# Mutating a minibinder against a halobacterial UspA protein

The target is a UspA family nucleotide-binding protein from Halobacteria.

Target sequence: MYTDILIPTDGSQGAKAALEHSIEIASKWDATLHTLYVADARLARSGPLLETLRGEGRKAVRDVEVTGIQVGLAVVTEIVEGNPHEEILDYVTEYGIDIVIMGTTAGQVSTES

Starting binder sequence: QEELYIFIFRLKGKKAKLSEEELKRYKEMEKELERFARRKGSSLRKVIKKFLRFFRKLRKAFGNVELTFYPPQ

Modelled complex:
Amino acid sequence: MYTDILIPTDGSQGAKAALEHSIEIASKWDATLHTLYVADARLARSGPLLETLRGEGRKAVRDVEVTGIQVGLAVVTEIVEGNPHEEILDYVTEYGIDIVIMGTTAGQVSTES
Amino acid sequence: QEELYIFIFRLKGKKAKLSEEELKRYKEMEKELERFARRKGSSLRKVIKKFLRFFRKLRKAFGNVELTFYPPQ
Repeated sequence: MYTDILIPTDGSQGAKAALEHSIEIASKWDATLHTLYVADARLARSGPLLETLRGEGRKAVRDVEVTGIQVGLAVVTEIVEGNPHEEILDYVTEYGIDIVIMGTTAGQVSTES
Repeated sequence: QEELYIFIFRLKGKKAKLSEEELKRYKEMEKELERFARRKGSSLRKVIKKFLRFFRKLRKAFGNVELTFYPPQ
């Protein structure tokens, strides 16, 4: 009956692209769309850096919220600090998530980089 | 040039016990993903290993989990 879809994001370009595709996939369902931004605590050990990551998180989840509402989905957004995999597992349990969609970009490793 | 890869994890039922047939299918899926990653290069192998680790965590916590993988065309 109810479908809860979680799209975790770290704000990366790959996650943004996956989010757009994931919303397109979910748009035909009577679903609640959840987006979770996890500010990785190991990357954000300083206050200023953590606030920068949280700002990117707010922007990312707002984009999901606007797009999801435009296609008729109910949207839930959350920003947390912690270990990405553990926070995702906790969220799945807490909200009874039915589907998790993850995206990433990966490509050739250039010798110039 | 980075390619977009999508993984969909469908949770089929809370704490469902996997049949031997379901477990075999998941192991075959893992092997196919590993073969695909070998063809694409080491950076994708690292990513695939992280997602397979997450997939195993999901199965351990929630039981019956289906994984669908969408590589770019």

All the structures and binding effects described here are computed predictions, and none comes from a laboratory measurement.

## Variant 1

Q: How would binding shift if the binder took on F7I and K57E?

A: It is predicted not to shift. Binder position 7, on the first strand, keeps its backbone hydrogen bond to target Met102, a link that needs no particular side chain. On the binder's second helix, Glu57 rests against target His85, whereas Lys57 met Leu89. The starting design remains the parent, the best design so far and the basis for the next variant.

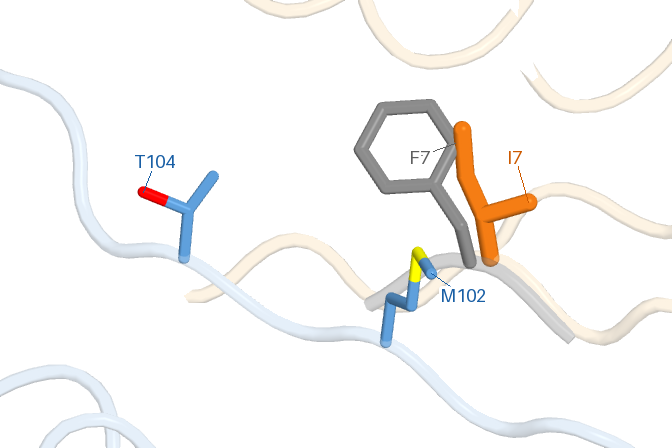
F7I beside target Met102 and Thr104, with the old side chain gray, the new one orange and target residues blue. These views use one predicted model apiece and draw its polar contacts as dashes; some don't hold up in repeat predictions, and the text doesn't count them.

## Variant 2

Q: What do L4N, F9Y and R10V do to affinity?

A: They leave predicted affinity about unchanged. Along the binder strand, Asn4 keeps target Ala17 but loses Ala18, Tyr9 preserves phenylalanine's contacts with target Val100 and Met102, and Val10 settles against target Tyr2 and Ile99. Gains and losses may cancel, and the parent stays.

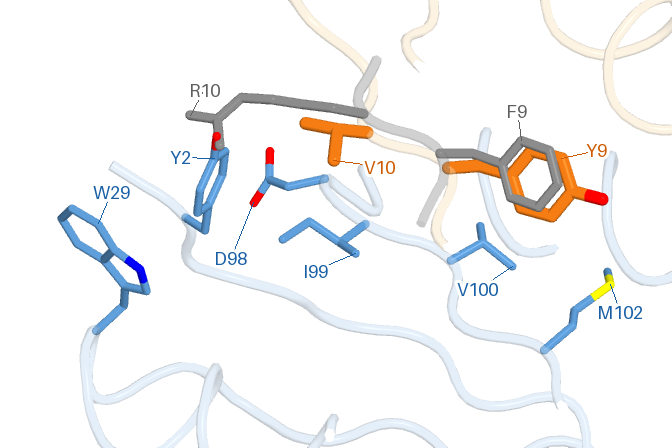
F9Y and R10V with target Tyr2, Ile99, Val100 and Met102.

## Variant 3

Q: After E3K, L11I and F62V, how well does this binder bind?

A: About as well as before, by prediction. Binder Lys3 and Ile11 retain the backbone bonds to target Ala106 and Asp98, respectively. The smaller Val62 hardly reaches target Val92 and Thr93, a loss this combination seems to tolerate. Nothing carries forward.

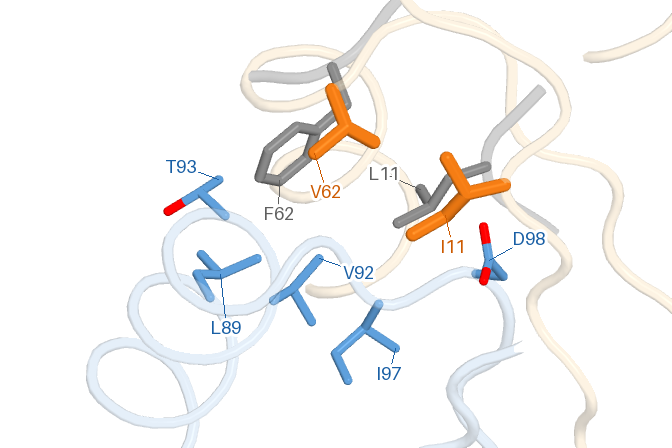
L11I and F62V with target Val92, Thr93 and Asp98.

## Variant 4

Q: Is the pairing of Y5H and V47Y harmful or helpful?

A: Neither, the prediction suggests. Binder His5 keeps its backbone bond to target Thr104 but gives up tyrosine's contact with Ala106. Binder Tyr47 lies against target Thr104 just as valine did, so its extra bulk finds no new partner. The parent stands.

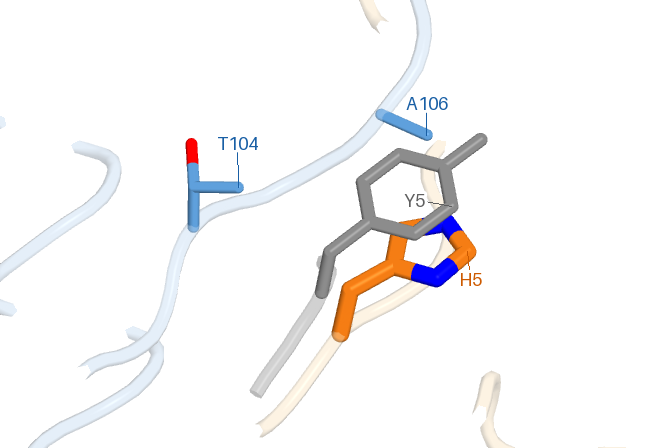
Y5H beside target Thr104 and Ala106.

## Variant 5

Q: How would binding shift with L4N, S43K and F62K?

A: No real shift is expected. Binder Asn4 and Lys62 form hydrogen bonds to target Thr105 and Thr93, respectively. Meanwhile, binder Glu2 loses its own bond to Thr105, and Lys43 lacks serine's bond to the backbone of target Gly107. This looks like an even trade, and the parent is kept.

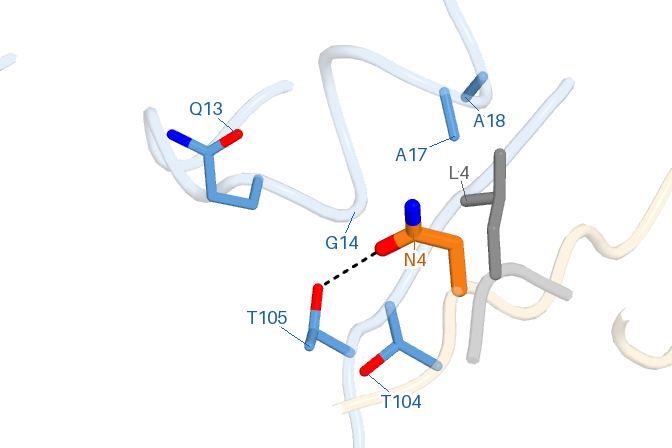
L4N near target Ala17, Ala18 and Thr105.

## Variant 6

Q: What do I8W and F51I do to affinity?

A: Computed affinity stays about level. The binder's large Trp8 reaches target Ile25 and Trp29 as well as Ile101, while Ile51 keeps target Met102 but loses Thr104. Broader hydrophobic contact at one position brings no overall gain here, so neither mutation is retained.

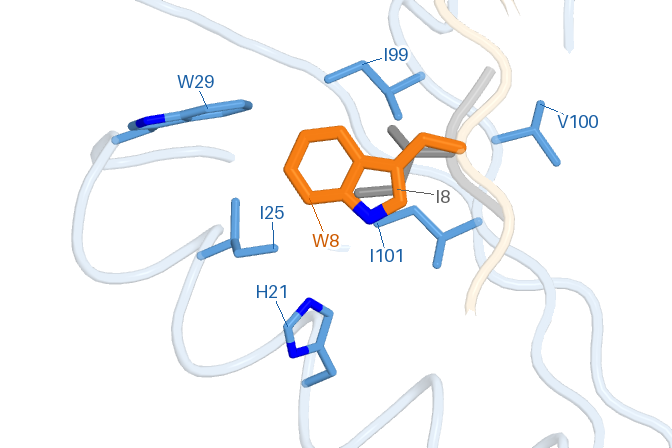
I8W among target Ile25, Trp29 and Ile101.

## Variant 7

Q: After L4F and L44V, how well does the binder hold on?

A: It is modelled to bind much as before. Despite its size, binder Phe4 meets only target Ala17, where leucine also met Ala18. Binder Val44 still reaches target Ala106. With little altered at the interface, the parent stays.

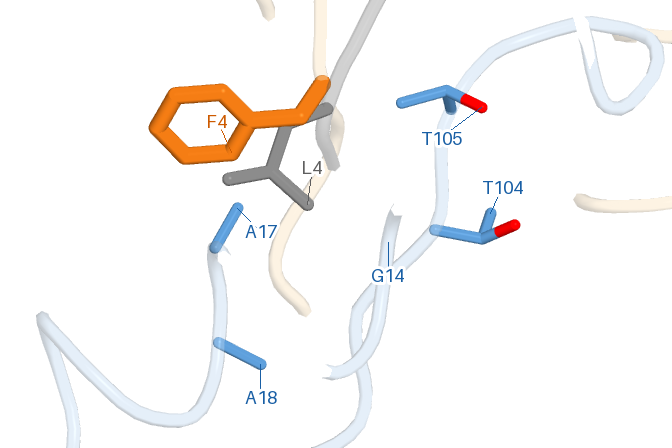
L4F beside target Ala17 and Ala18.

## Variant 8

Q: Is combining I6W, I8Y and F9I harmful or helpful?

A: Harmful, according to the prediction. Binder Trp6 adds contacts with target Ala17, Ile101 and Gly103, and Tyr8 hydrogen-bonds to target His21. Binder Ile9, however, keeps only its backbone bond, losing the ring's packing against target Val100 and Met102. That loss or crowding by the new aromatics could be responsible. The variant is dropped.

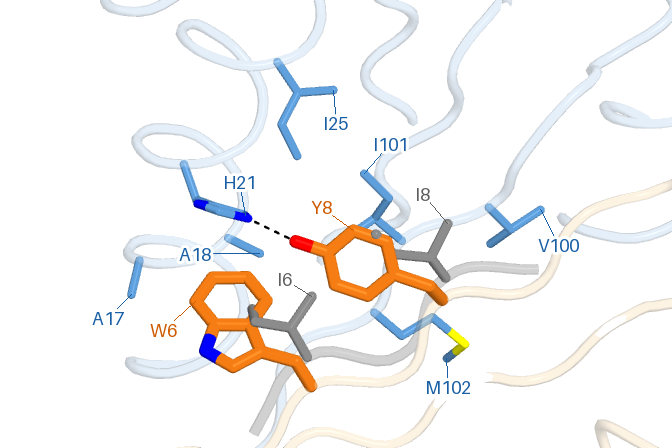
I6W and I8Y with target Ala17, His21, Ile25 and Ile101.

## Variant 9

Q: How would binding shift if the binder took on F9Y, L11I and A61K?

A: It is predicted to strengthen. Binder Ala61 had no lasting target contact, but the longer, positive Lys61 forms a salt bridge with target Asp90. Binder Tyr9 and Ile11 preserve the strand's backbone bonds. Because F9Y and L11I each appeared in a neutral variant, the lysine is the likeliest contributor, though it is not tested alone. All three mutations enter the new parent.

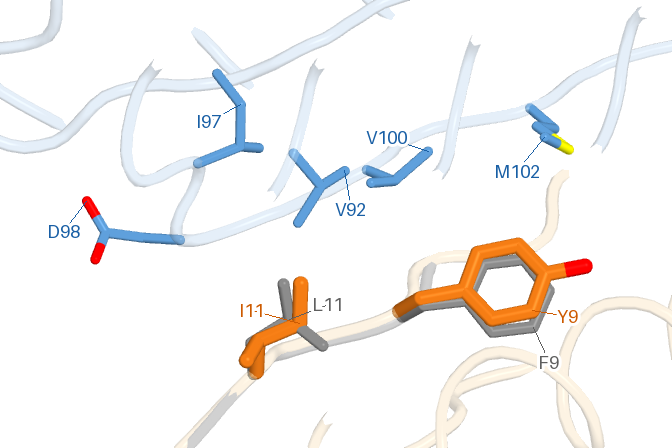
F9Y and L11I with target Asp98, Val100 and Met102.

## Variant 10

Q: What do L4S, I8V and F51H do to affinity?

A: They leave it near the new parent's predicted level. The smaller side chains give up contacts: binder Ser4 loses target Ala18 and His21, Val8 loses target Ile25, and His51 loses target Thr104. New packing elsewhere, including binder Tyr70 against target His21, may compensate. The parent is unchanged.

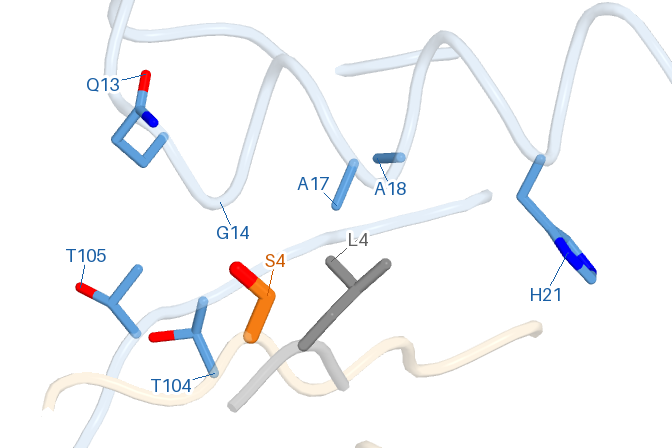
L4S near target Ala17, Ala18 and His21.

## Variant 11

Q: After E3K, I8V and S43E, how well does this binder bind?

A: About as well as the parent, in the prediction. Binder Lys3 gains contact with target Gln108, Val8 again falls short of target Ile25, and Glu43 loses the hydrogen bond to target Gly107. Neither lost contact looks essential, but these mutations are not adopted.

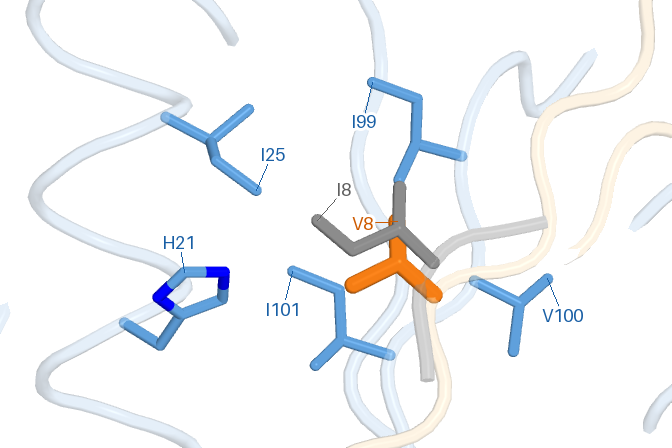
I8V beside target Ile25 and Ile101.

## Variant 12

Q: Are E3F, L44K and F62L harmful or helpful together?

A: Harmful to predicted binding. Binder Phe3 keeps its backbone bond to target Ala106, which Lys44 also still touches. Binder Leu62 only grazes target Val92 and Thr93, but so did valine in neutral variant 3. The contacts do not clearly explain the decline, and the parent stays.

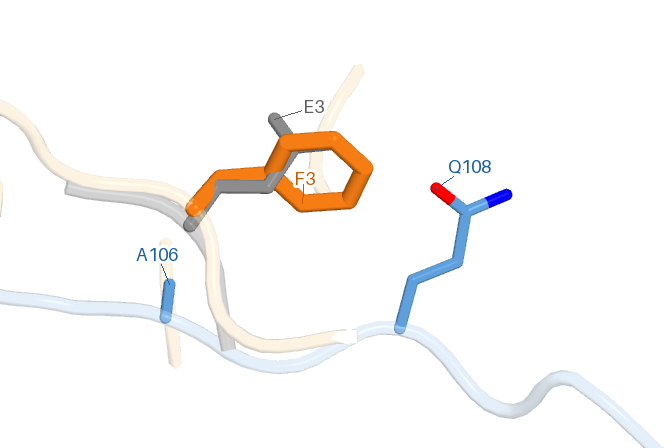
E3F beside target Ala106 and Gln108.

## Variant 13

Q: How would binding shift with Q1S, E2Y and L4S?

A: It is expected to hold steady. Binder Ser1 loses a backbone bond to target Gln108, and Tyr2 leans on target Gln13 and Thr105 without glutamate's hydrogen bond. Binder Ser4 makes only glancing contact. This end of the binder seems forgiving, though nothing carries forward.

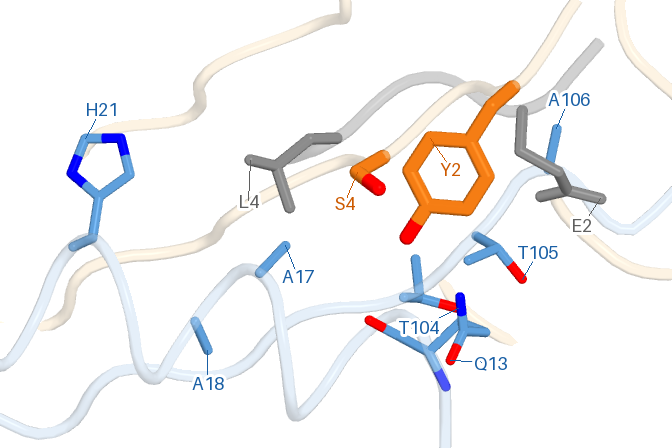
E2Y and L4S with target Gln13, Ala17 and Thr105.

## Variant 14

Q: What do Y9V and R53N do to affinity?

A: They lower predicted affinity. Binder Val9 keeps its backbone bond but loses side-chain contact with target Val100 and Met102, while Asn53 gives up only a faint touch on target His85. The resemblance to variant 8 suggests that a branched aliphatic side chain is a poor substitute for the ring at position 9. The parent is retained.

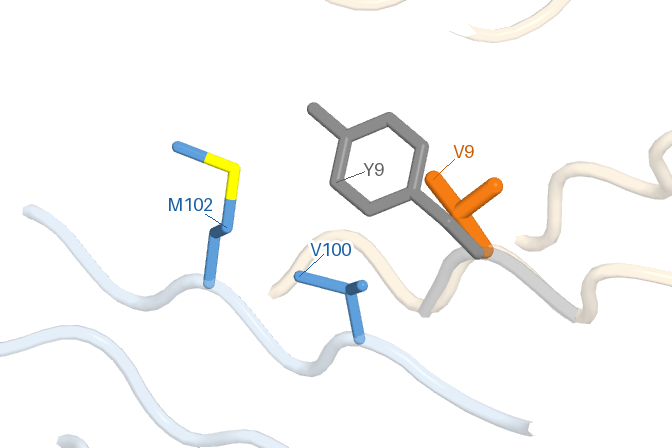
Y9V beside target Val100 and Met102.

## Variant 15

Q: After L44V, F51I and R53Q, how well does the binder hold on?

A: Much as before, by prediction. Binder Val44 maintains contact with target Ala106, while Ile51 loses target Thr104 and merely brushes Met102. Binder Gln53 has no stable partner. Arginine seems dispensable there, which points further toward Y9V as the trouble in variant 14. The parent stands.

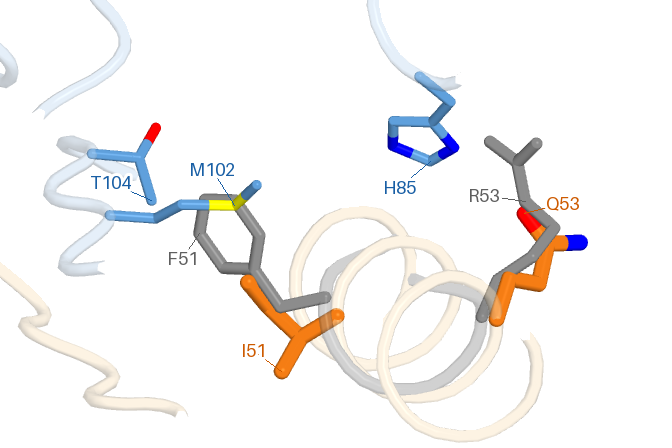
F51I and R53Q with target His85, Met102 and Thr104.

## Variant 16

Q: Is the pairing of Q1N and Y5E harmful or helpful?

A: Harmful, as modelled. Binder Asn1 loses the backbone bond to target Gln108, and Glu5 loses packing against target Ala106. Similar losses were tolerated in variants 13 and 4, so the cost may lie in replacing a ring with a charged side chain less suited to a strand. Both mutations are discarded.

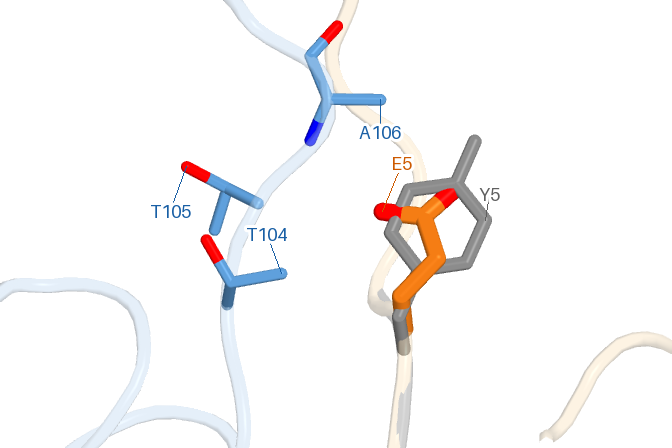
Y5E with target Thr104, Thr105 and Ala106.

## Variant 17

Q: How would binding shift if the binder took on V47E, F54L and F69V?

A: It is expected to strengthen. Binder Glu47 still lies against target Thr104, whose hydroxyl may suit a polar neighbor. Binder Leu54 keeps target His85 and Ile88 but releases Leu89 and Met102, and position 69 has no consistent target contact before or after. Elsewhere, binder Ile11 gains target Val92 and binder Phe51 gains target Gly103. The helix may be settling differently, but the contacts single out no cause. All three mutations join the parent.

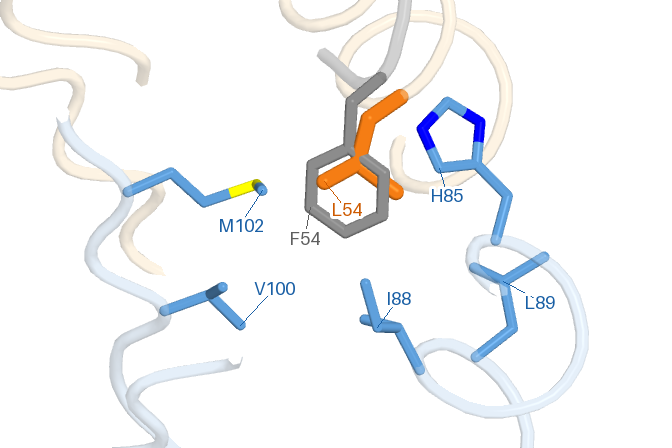
F54L among target His85, Ile88, Leu89 and Met102.

## Variant 18

Q: What do R53K and F62E do to affinity?

A: They lower it in the prediction. Binder Lys53 touches target His85 as arginine did, and Glu62 keeps target Val92 while hydrogen-bonding to Thr93. Lysine made that bond in neutral variant 5, so the problem may be negative charge near acidic target residues such as Asp90. The parent stays.

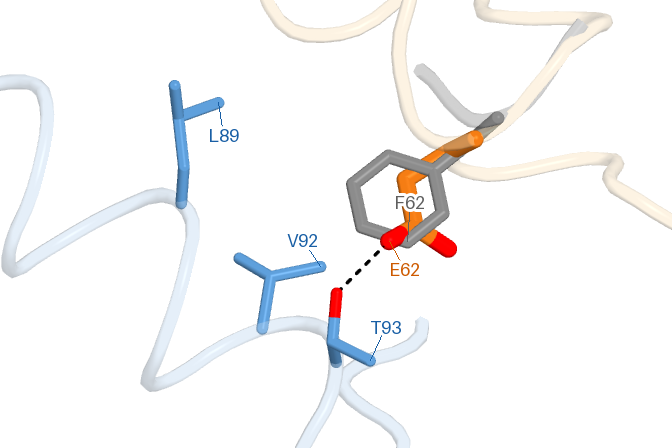
F62E beside target Leu89, Val92 and Thr93.

## Variant 19

Q: After L44M and F51H, how well does this binder bind?

A: Better than before, the prediction indicates. The binder's flexible Met44 stretches along target Thr104, Thr105 and Ala106, where leucine met only Ala106. Binder His51 stays against target Met102 and adds a hydrogen bond to Thr104. That bond was absent when F51H appeared in neutral variant 10, so any benefit from histidine may depend on its neighbors. Both mutations are kept.

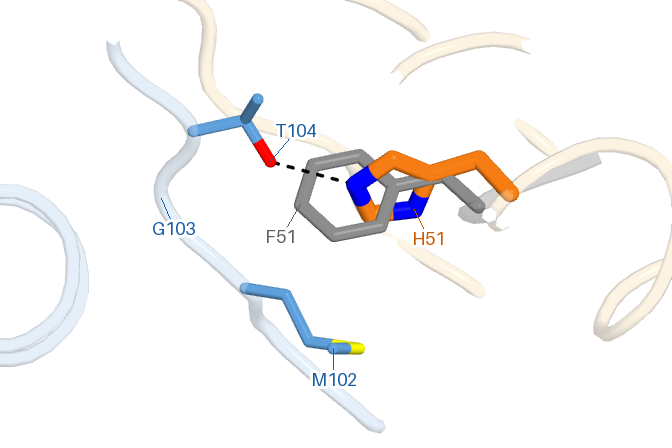
F51H with target Met102, Gly103 and Thr104.

## What this target wants from a binder

Variant 19 is the best design overall, with a confidently modelled interface and far better predicted binding than the start. It carries F9Y, L11I, L44M, V47E, F51H, F54L, A61K and F69V.

Final binder sequence: QEELYIFIYRIKGKKAKLSEEELKRYKEMEKELERFARRKGSSMRKEIKKHLRLFRKLRKKFGNVELTVYPPQ

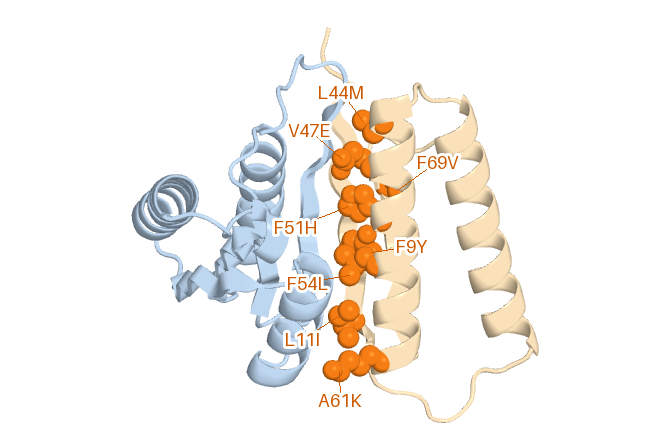
The final complex, with the target pale blue, the binder pale orange and side chains that differ from the start as orange spheres.

The predictions favor a binder that pairs a strand with the target's own. Binder positions 3, 5, 7, 9 and 11 make backbone hydrogen bonds to target Ala106, Thr104, Met102, Val100 and Asp98, respectively. These bonds survive substitution even in poorer variants, so side chains appear to matter too. The favored choices are phenylalanine or tyrosine at position 9, beside target Val100, a ring at 5, and leucine or isoleucine at 11. Isoleucines suffice at binder positions 6 and 8, against target His21 and Ile101, while position 4 accepts many kinds of side chain.

Every predicted improvement includes a mutation in the binder's second helix, although none is isolated. Around target Thr104, the favored combination is flexible Met44 with polar Glu47 and His51. Farther along, binder Leu54, Leu58 and Phe62 offer a hydrophobic face to the target helix running from His85 to Thr93. Lysines at binder positions 57 and 61 appear to suit that helix's acidic residues, though the pairing varies: in the final design Lys57 forms a salt bridge with target Glu86, while Lys61 rests against target Leu89 without its earlier bridge to Asp90.

The predictions argue against valine or isoleucine at binder position 9 and glutamate at 5 or 62, with the caution that each was tried alongside other mutations. They also disfavor the combination of E3F, L44K and F62L, and show no reward for simply adding bulk to reach more of the target.